# An antibody Fv against the Copine-F C2 domain

The binder covers a patch of strands, loops and a little helix on the C2 domain of Copine-F from Dictyostelium discoideum, where hydrophobic side chains lie among charges of both signs. Every structure and outcome here is a computed prediction, untested by experiment.

Target sequence: ITGKIEITAEEIYETGHNIILQLKGTKLDKKDLFSSDPYFKIYKSSPSGNSIVFESSVIKNNINPIFDPIVIRLQELNGGCMFRELTFEFWDHNDIVDDELIGSFRTNTDEILSGIIKEFPIIN

Starting heavy and light variable domains: VH: QVQLVQSGAEVKKPGASVKVSCKASGYIFTKYYIHWVRQAPGQGLEWMGYILIGDDDTKYNEKFKGKATMTSDTSASTAYMELSSLRSDDTAVYYCARFTYSGEGFEAYWGQGTTVTVSS VL: DIVMTQSPSTLSASVGDRVTITCKASQSVLHYLAWYQQKPGKAPKLLISDASRLQSGVPSRFSGSGSGTEFTLTISSLQPDDFATYFCQQSFPFPYTFGQGTKLEIK

Predicted starting complex, target first:
Amino acid sequence: ITGKIEITAEEIYETGHNIILQLKGTKLDKKDLFSSDPYFKIYKSSPSGNSIVFESSVIKNNINPIFDPIVIRLQELNGGCMFRELTFEFWDHNDIVDDELIGSFRTNTDEILSGIIKEFPIIN
Amino acid sequence: QVQLVQSGAEVKKPGASVKVSCKASGYIFTKYYIHWVRQAPGQGLEWMGYILIGDDDTKYNEKFKGKATMTSDTSASTAYMELSSLRSDDTAVYYCARFTYSGEGFEAYWGQGTTVTVSS
Amino acid sequence: DIVMTQSPSTLSASVGDRVTITCKASQSVLHYLAWYQQKPGKAPKLLISDASRLQSGVPSRFSGSGSGTEFTLTISSLQPDDFATYFCQQSFPFPYTFGQGTKLEIK
């Protein structure tokens, strides 16, 4: 365990059934080098494989990033099922070489919205 | 206490079908996947696929497409796996399992297994 | 499909011995690896999840380590109850795959 992610989430209904997610990272550094350009991807599990749901912007030179809040339609996030498995991947962006995976975790929409588990360890 | 209780042993002739049941208790059935795993005599374990309960969302290992059909009955808290066109090499113990990832990591609960014997 | 290769296939040991079982994945599975114990006629029992997380009720003589492609299960001092078959399982990606098993026998 090298770092962790805090997720704050809220359902909204004004323009359809949506969720607002805010992600904050702590120590998102693969080798404790104190330098990282983090971004994240969200995948939902589906019969044909994992499908990408969202990819964030890169935050340059920050191992403790506060990502912009995102609004996603629940149908797009989880196909309408709150218990569908989601995979969150956290990557270190590099301009010249391939990006490197910092770590990942798995959860579901119901768990995120419950607020019972707010912090997710990054394991690599 | 999560429990998965499977139907009893079956003896079948080649060409027949069999439907194995897996009754869940001790948790909210519709919140979880049910997976199926087989173990031929003296062999290792092979993942057959899953069903996301109540959603009819299923994924099959390519090896078992056309052989296995996974369904559920949410009113009975029961998952089913049907094997069609049975052959002698379908003889195995078949397990249902609840595999779950949460913020606390991987969890697994297994049924006791159902022995299916296919012989002429 | 990710091939999980265990070594050794059979291990003979005595009560009190320290034993190590290795599981190698054909490609990285990150930390998504579990270890099971199986006794004849019984379902597998989960011992270790997420490469190193000991399950509740499992004796502390069991431990797991590794990440990526190579993982180990260690039993620090064998007890009579530990003679069984052990399997690793990866859960990243589908299909989930299991090692072929390691039979731990009394010497």

Numbering is sequential along each chain. Each mutant is made from and compared with the running best, initially the starting design.

## The loops around target Glu85 and Arg106

Is predicted binding compromised by isoleucine in place of light Leu30, arginine in place of light Tyr32, glutamate in place of light Ser91 and tryptophan in place of light Phe94?

Result: Yes, it is predicted to be far weaker. Originally, light Leu30 rests on target Leu101, light Tyr32 hydrogen-bonds to target Ser104, light Tyr32 and Ser91 both engage target Arg106, and light Phe94 grazes target Ser45. The mutant cannot be placed reliably, so repulsion between the new arginine and target Arg106 is only a possibility.

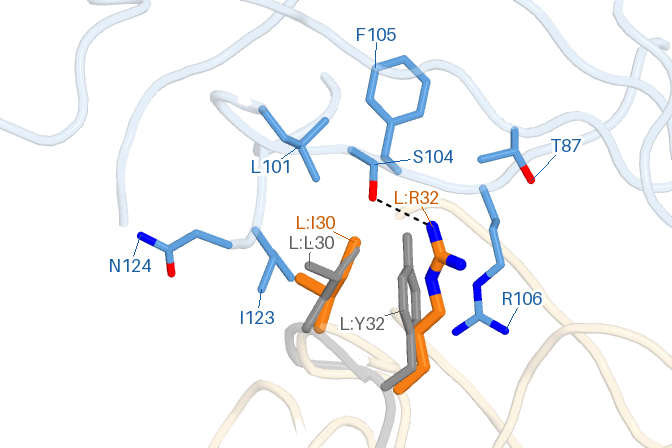
Arginine in place of light Tyr32 and isoleucine in place of light Leu30 near target Leu101, Ser104 and Arg106, with old side chains gray, new ones orange and target residues blue. Dashes in these pictures mark polar contacts in a single prediction; only those that persist from model to model count as bonds in the text.

Does predicted binding strengthen with proline in place of heavy Asp57, arginine in place of both heavy Tyr101 and light Ser91, and phenylalanine in place of light Leu30?

Result: No, modelled binding gets much weaker, with no dependable arrangement of the complex. Proline cannot keep heavy Asp57's salt bridge to target Arg84, and both arginines replace neighbours of the positive target Arg106. Either could contribute.

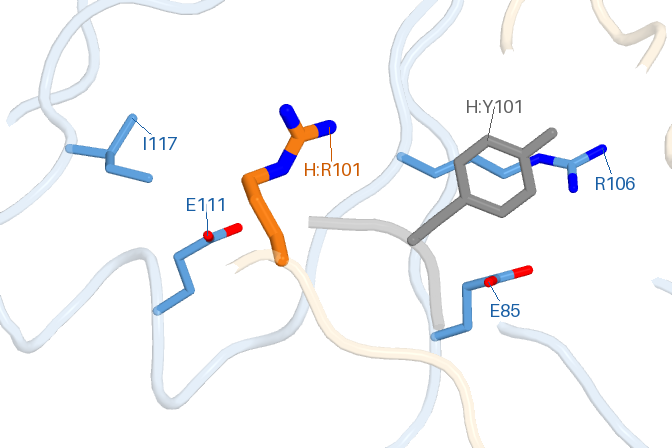
Arginine in place of heavy Tyr101, overlaid on the earlier pose near target Glu85 and Arg106.

Say we put tryptophan in place of heavy Tyr33 and methionine in place of heavy Tyr50. Gain, loss or no real change?

Result: A large predicted loss. Heavy Tyr33 lies against target Glu85 and hydrogen-bonds to its backbone, while heavy Tyr50 skims target Ser45 to Pro47. Tryptophan may not reproduce that bond, though the mutant's position is uncertain.

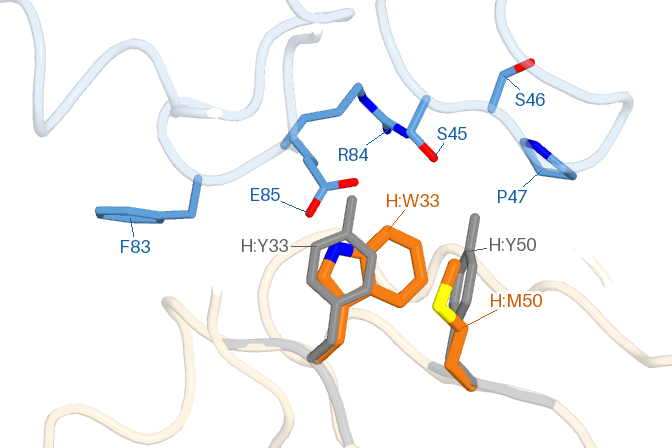
Tryptophan in place of heavy Tyr33 and methionine in place of heavy Tyr50, overlaid on the earlier pose near target Pro47 and Glu85.

Take aspartate in place of heavy Tyr33, proline in place of heavy Gly103, leucine in place of light Tyr32 and phenylalanine in place of light Tyr96. Is there cause for concern?

Result: Yes, binding is predicted to worsen greatly, and no clear pose emerges. Aspartate may repel target Glu85, proline may disturb heavy Gly103's backbone hydrogen bond to target Glu111, and leucine has no hydroxyl to offer target Ser104.

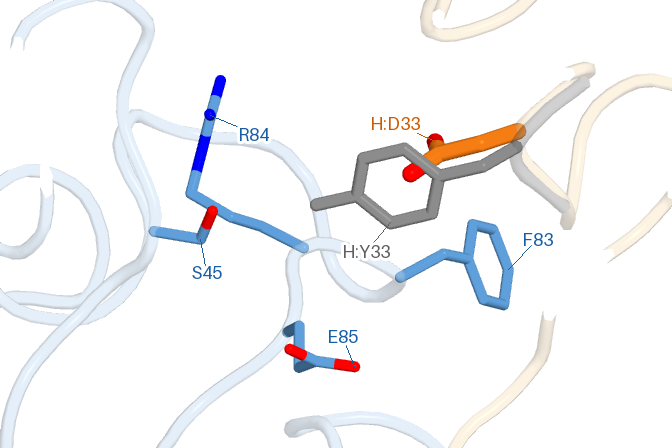
Aspartate in place of heavy Tyr33, overlaid on the earlier pose near target Glu85.

## Heavy CDR1 and CDR2 beside target Phe83 and Pro47

Which direction does binding move with glycine in place of heavy Tyr32?

Result: Upward in the prediction, making this the running best. The tyrosine has no steady target contact, the glycine only brushes target Phe83, and heavy Lys31 loses its salt bridge to target Asp110. These contacts do not explain the gain.

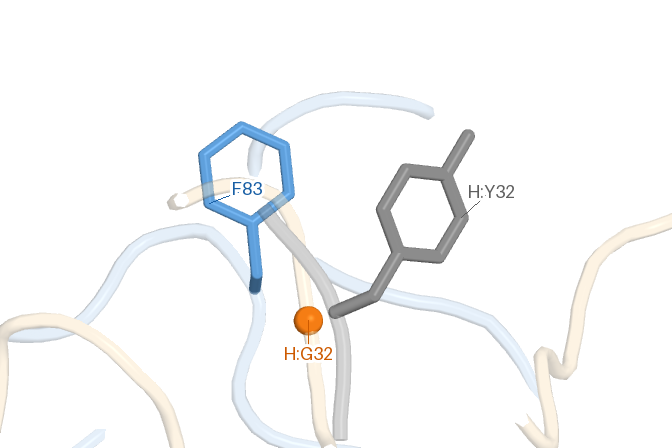
Glycine in place of heavy Tyr32 near target Phe83.

Is the mutant with tyrosine in place of heavy Gly54 and glutamate in place of heavy Asp57 a poorer binder than the running best?

Result: No, it is a better predicted binder, and both replacements carry forward. Where glycine has no lasting contact, tyrosine lies against target Cys81 and Phe83. Glutamate keeps aspartate's contact with target Pro47 and salt bridge to target Arg84, and heavy Lys31 regains its bridge. Covering hydrophobic surface plausibly helps, but neither replacement is tested alone.

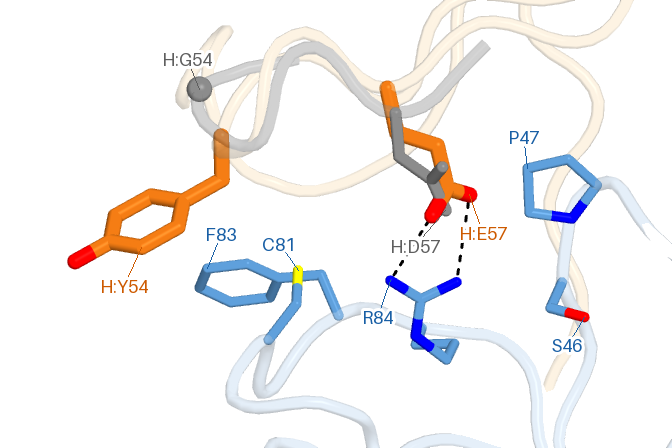
Tyrosine in place of heavy Gly54 and glutamate in place of heavy Asp57 near target Cys81, Phe83 and Arg84.

Does serine in place of heavy Lys59 compromise binding?

Result: No, predicted binding is about the same, and the running best stands. Serine still touches target Pro47 but loses lysine's hydrogen bond to its backbone, while heavy Leu52 gains contact with target Phe83. That bond appears dispensable.

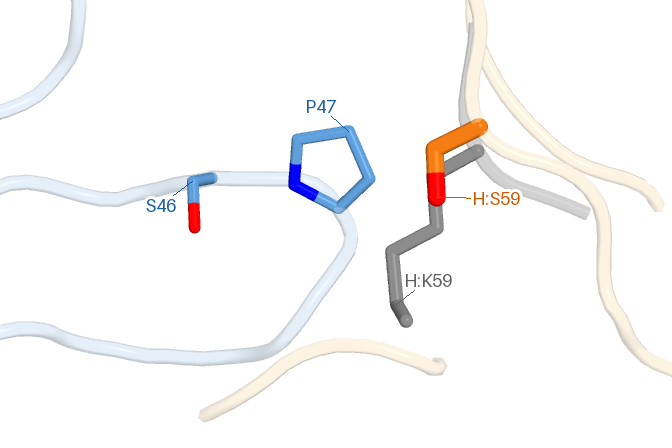
Serine in place of heavy Lys59 near target Ser46 and Pro47.

## The CDR3 loops and their neighbours

Do glutamine in place of heavy Ser102 and leucine in place of light Tyr32 strengthen binding?

Result: No, computed binding is far weaker. Heavy position 102 makes only glancing contact either way. Leucine loses tyrosine's hydrogen bond to target Ser104 and most of its packing against target Arg106. Light Ser91 also loses a hydrogen bond to that arginine, although light Phe92 gains one. The missing tyrosine is a likely but unproven cause.

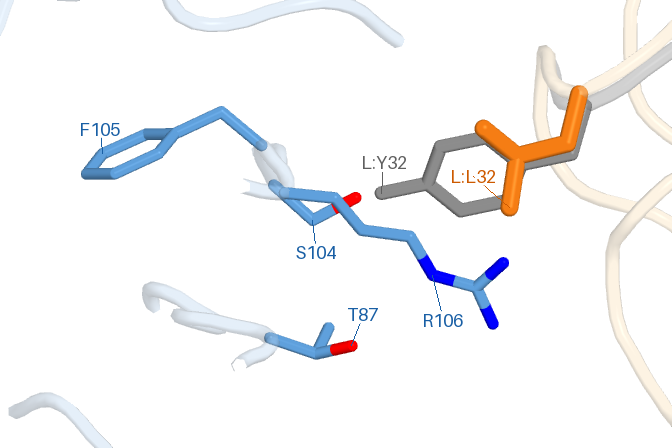
Leucine in place of light Tyr32 near target Ser104 and Arg106.

Suppose the binder has arginine in place of both heavy Tyr33 and heavy Gly103, histidine in place of heavy Tyr54 and aspartate in place of light Tyr96. Gain, loss or no real change?

Result: A large computed loss. Heavy Arg33 forms a salt bridge with target Glu85 but sits near target Arg84, and heavy Arg103 reaches target Phe120 but approaches target Lys118. Histidine keeps the contacts with target Cys81 and Phe83, while aspartate makes no steady contact. Like-charge repulsion may outweigh the new interactions.

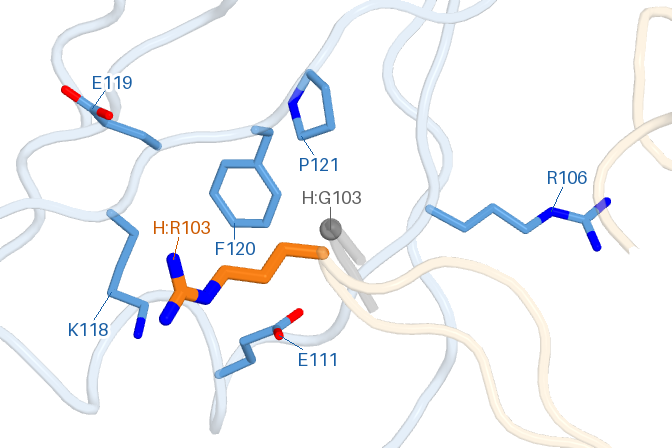
Arginine in place of heavy Gly103 near target Glu111, Lys118 and Phe120.

Should asparagine in place of light Asp50 and leucine in place of light Tyr96 worry us?

Result: Yes, binding is predicted to worsen. Light position 50 has no steady target contact before or after, and leucine gives up only tyrosine's faint touch on target Glu85 and Arg106. The contacts leave this decline largely unexplained.

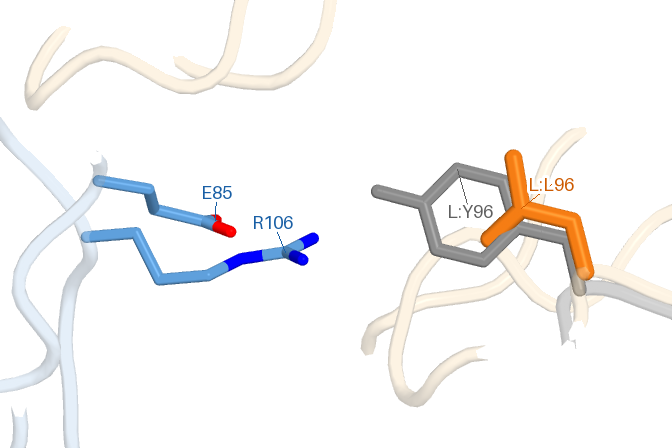
Leucine in place of light Tyr96 near target Glu85 and Arg106.

Which way does binding move with isoleucine in place of heavy Gly32 and tryptophan in place of heavy Gly103?

Result: Sharply downward in the prediction, with no trustworthy pose. Heavy Gly32 grazes target Phe83, and heavy Gly103 bonds through its backbone to target Glu111. One or both sites may lack room for so much bulk.

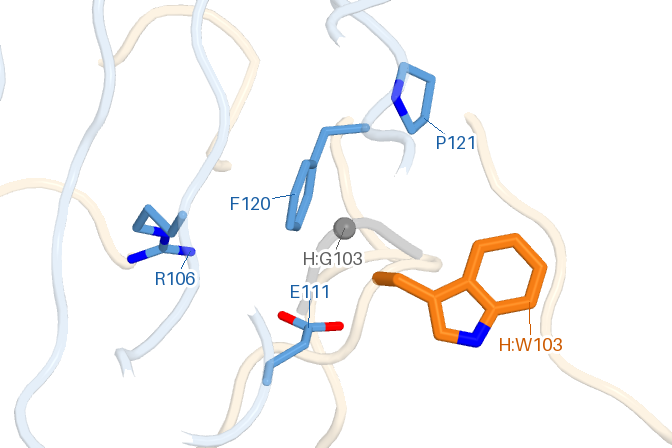
Tryptophan in place of heavy Gly103, overlaid on the earlier pose near target Glu111 and Phe120.

Is the mutant with arginine in place of heavy Tyr101 a poorer binder than the running best?

Result: Yes, it is predicted to be far poorer. In the running best, this tyrosine hydrogen-bonds to the backbones of target Phe83 and Glu85 and nestles against target Glu85, Arg106, Thr107 and Asn108. Arginine gains a salt bridge to target Glu85 but loses those bonds and presses a positive charge against target Arg106. Repulsion is the likely problem.

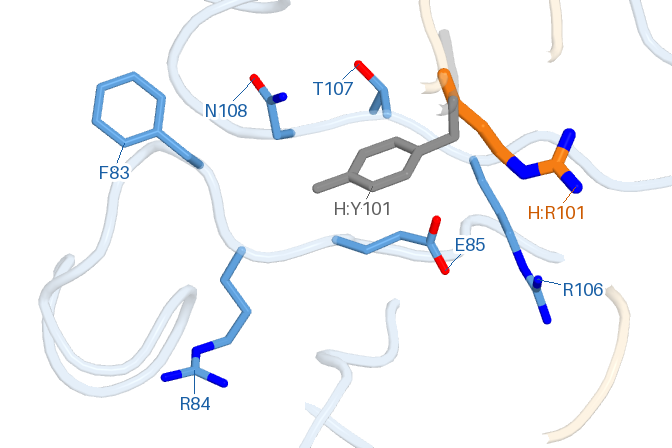
Arginine in place of heavy Tyr101 near target Glu85 and Arg106.

Is binding compromised by lysine in place of heavy Tyr33, tryptophan in place of heavy Glu57, asparagine in place of heavy Ser102 and glycine in place of light Tyr96?

Result: Yes, predicted binding suffers severely, and the binder's placement is unresolved. The replacements remove the ring lying on target Glu85 and an acid paired with target Arg84. Both could matter more than the faint contacts of heavy Ser102 and light Tyr96, but the effects cannot be separated.

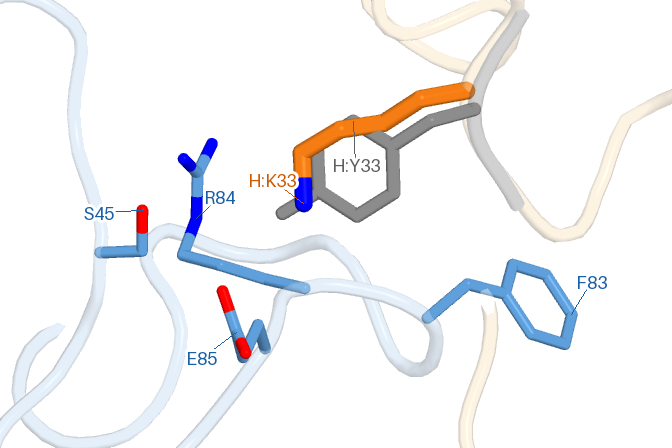
Lysine in place of heavy Tyr33, overlaid on the earlier pose near target Arg84 and Glu85.

Do tryptophan in place of heavy Leu52 and tyrosine in place of light Ser91 strengthen binding?

Result: No, modelled binding is much weaker. Heavy Leu52 fits against target Cys81 and Arg84, while light Ser91 hydrogen-bonds to target Arg106. Large rings might crowd either site, though there is no reliable mutant pose to show it.

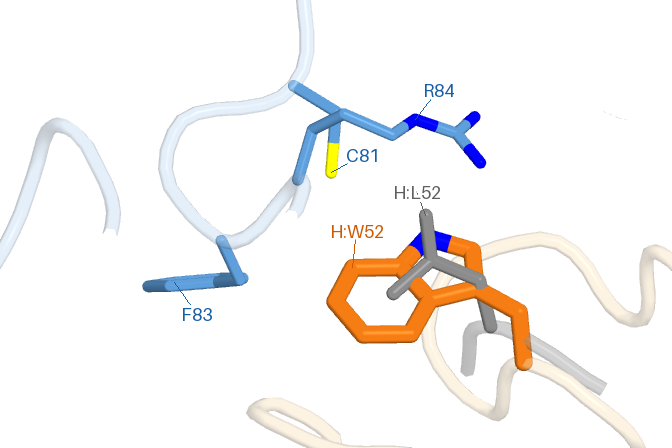
Tryptophan in place of heavy Leu52, overlaid on the earlier pose near target Cys81, Phe83 and Arg84.

## Heavy position 101 and the surrounding loops

Say we put leucine in place of heavy Tyr101. Gain, loss or no real change?

Result: No real change is predicted, so the running best keeps tyrosine. Leucine still lies against target Glu85 and Arg106 without the backbone hydrogen bonds, and heavy Leu52 picks up target Phe83. This suggests that uncharged packing suffices here, and that arginine's penalty comes mainly from its charge.

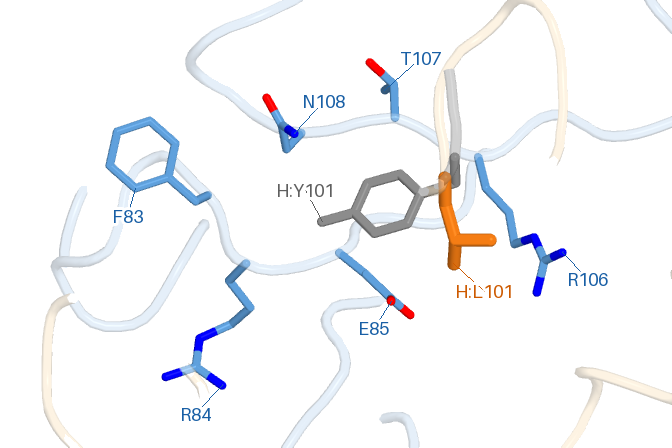
Leucine in place of heavy Tyr101 near target Glu85 and Arg106.

Take arginine in place of both heavy Thr30 and light Tyr96, with phenylalanine in place of both heavy Tyr101 and light Tyr32. Any reason to worry?

Result: Yes, binding is expected to worsen. Heavy position 30 still only skims target Phe83. Both phenylalanines stay against target Arg106 but lose the tyrosines' hydrogen bonds. Light Arg96 pairs with target Glu85 while approaching target Arg106. Since heavy position 101 tolerates leucine, this like-charge approach and the lost bond to target Ser104 seem likelier causes.

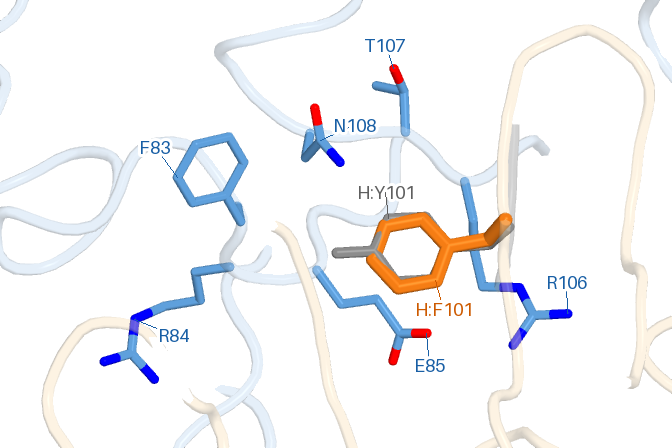
Phenylalanine in place of heavy Tyr101 near target Glu85, Arg106 and Thr107.

Which direction does binding move with histidine in place of heavy Tyr101, alanine in place of heavy Gly103, aspartate in place of heavy Glu107 and tryptophan in place of light Tyr96?

Result: Upward in the prediction, and all four replacements are kept. Histidine hydrogen-bonds to target Glu85 and stays against target Arg106. Alanine retains the backbone bond to target Glu111 and adds contact with target Phe120. Neither aspartate nor tryptophan steadily touches the target. Light Ser91 loses one hydrogen bond to target Arg106 as light Phe92 gains one, an exchange also seen in poorer mutants. No single replacement can take the credit.

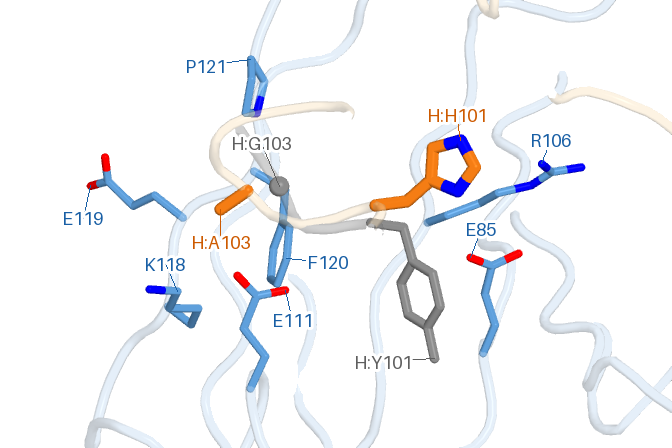
Histidine in place of heavy Tyr101 and alanine in place of heavy Gly103 near target Glu85, Arg106, Glu111 and Phe120.

## The whole interface

This last mutant is the best overall, predicted to bind far better than the start. It carries heavy Gly32, Tyr54, Glu57, His101, Ala103 and Asp107, plus light Trp96.

Its sequence: VH: QVQLVQSGAEVKKPGASVKVSCKASGYIFTKGYIHWVRQAPGQGLEWMGYILIYDDETKYNEKFKGKATMTSDTSASTAYMELSSLRSDDTAVYYCARFTHSAEGFDAYWGQGTTVTVSS VL: DIVMTQSPSTLSASVGDRVTITCKASQSVLHYLAWYQQKPGKAPKLLISDASRLQSGVPSRFSGSGSGTEFTLTISSLQPDDFATYFCQQSFPFPWTFGQGTKLEIK

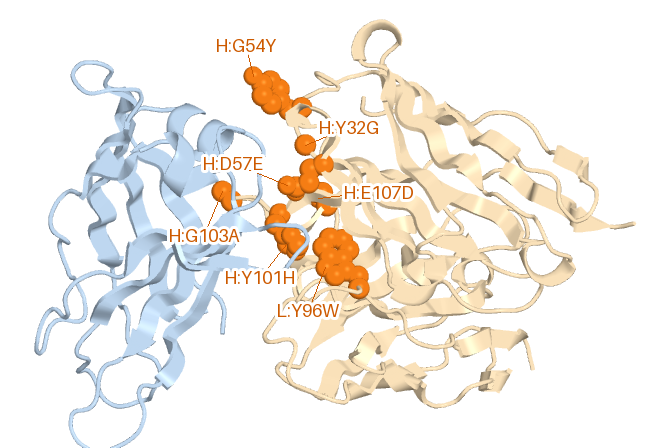
The final complex, with the target pale blue, the binder pale orange and side chains that differ from the start as orange spheres.

The predictions favor hydrophobic cover for target Cys81 and Phe83 from heavy Leu52 and Tyr54, acids at heavy 55 and 57 for target Arg84, and heavy Tyr33 against target Glu85. Around target Arg106, they favor light Tyr32, which also bonds to target Ser104, backbone hydrogen bonds from light Ser91 and Phe92, and a side chain at heavy 101 that can pack without a charge. Small residues appear to suit heavy 32 and 103, and a large aromatic light 96, while heavy 59 tolerates serine.

They argue against arginine close to target Arg84, Arg106 or Lys118, even where it gains a salt bridge. Much bulkier residues at heavy 52, heavy 103 or light 91 also look risky, although that evidence comes only from combined replacements.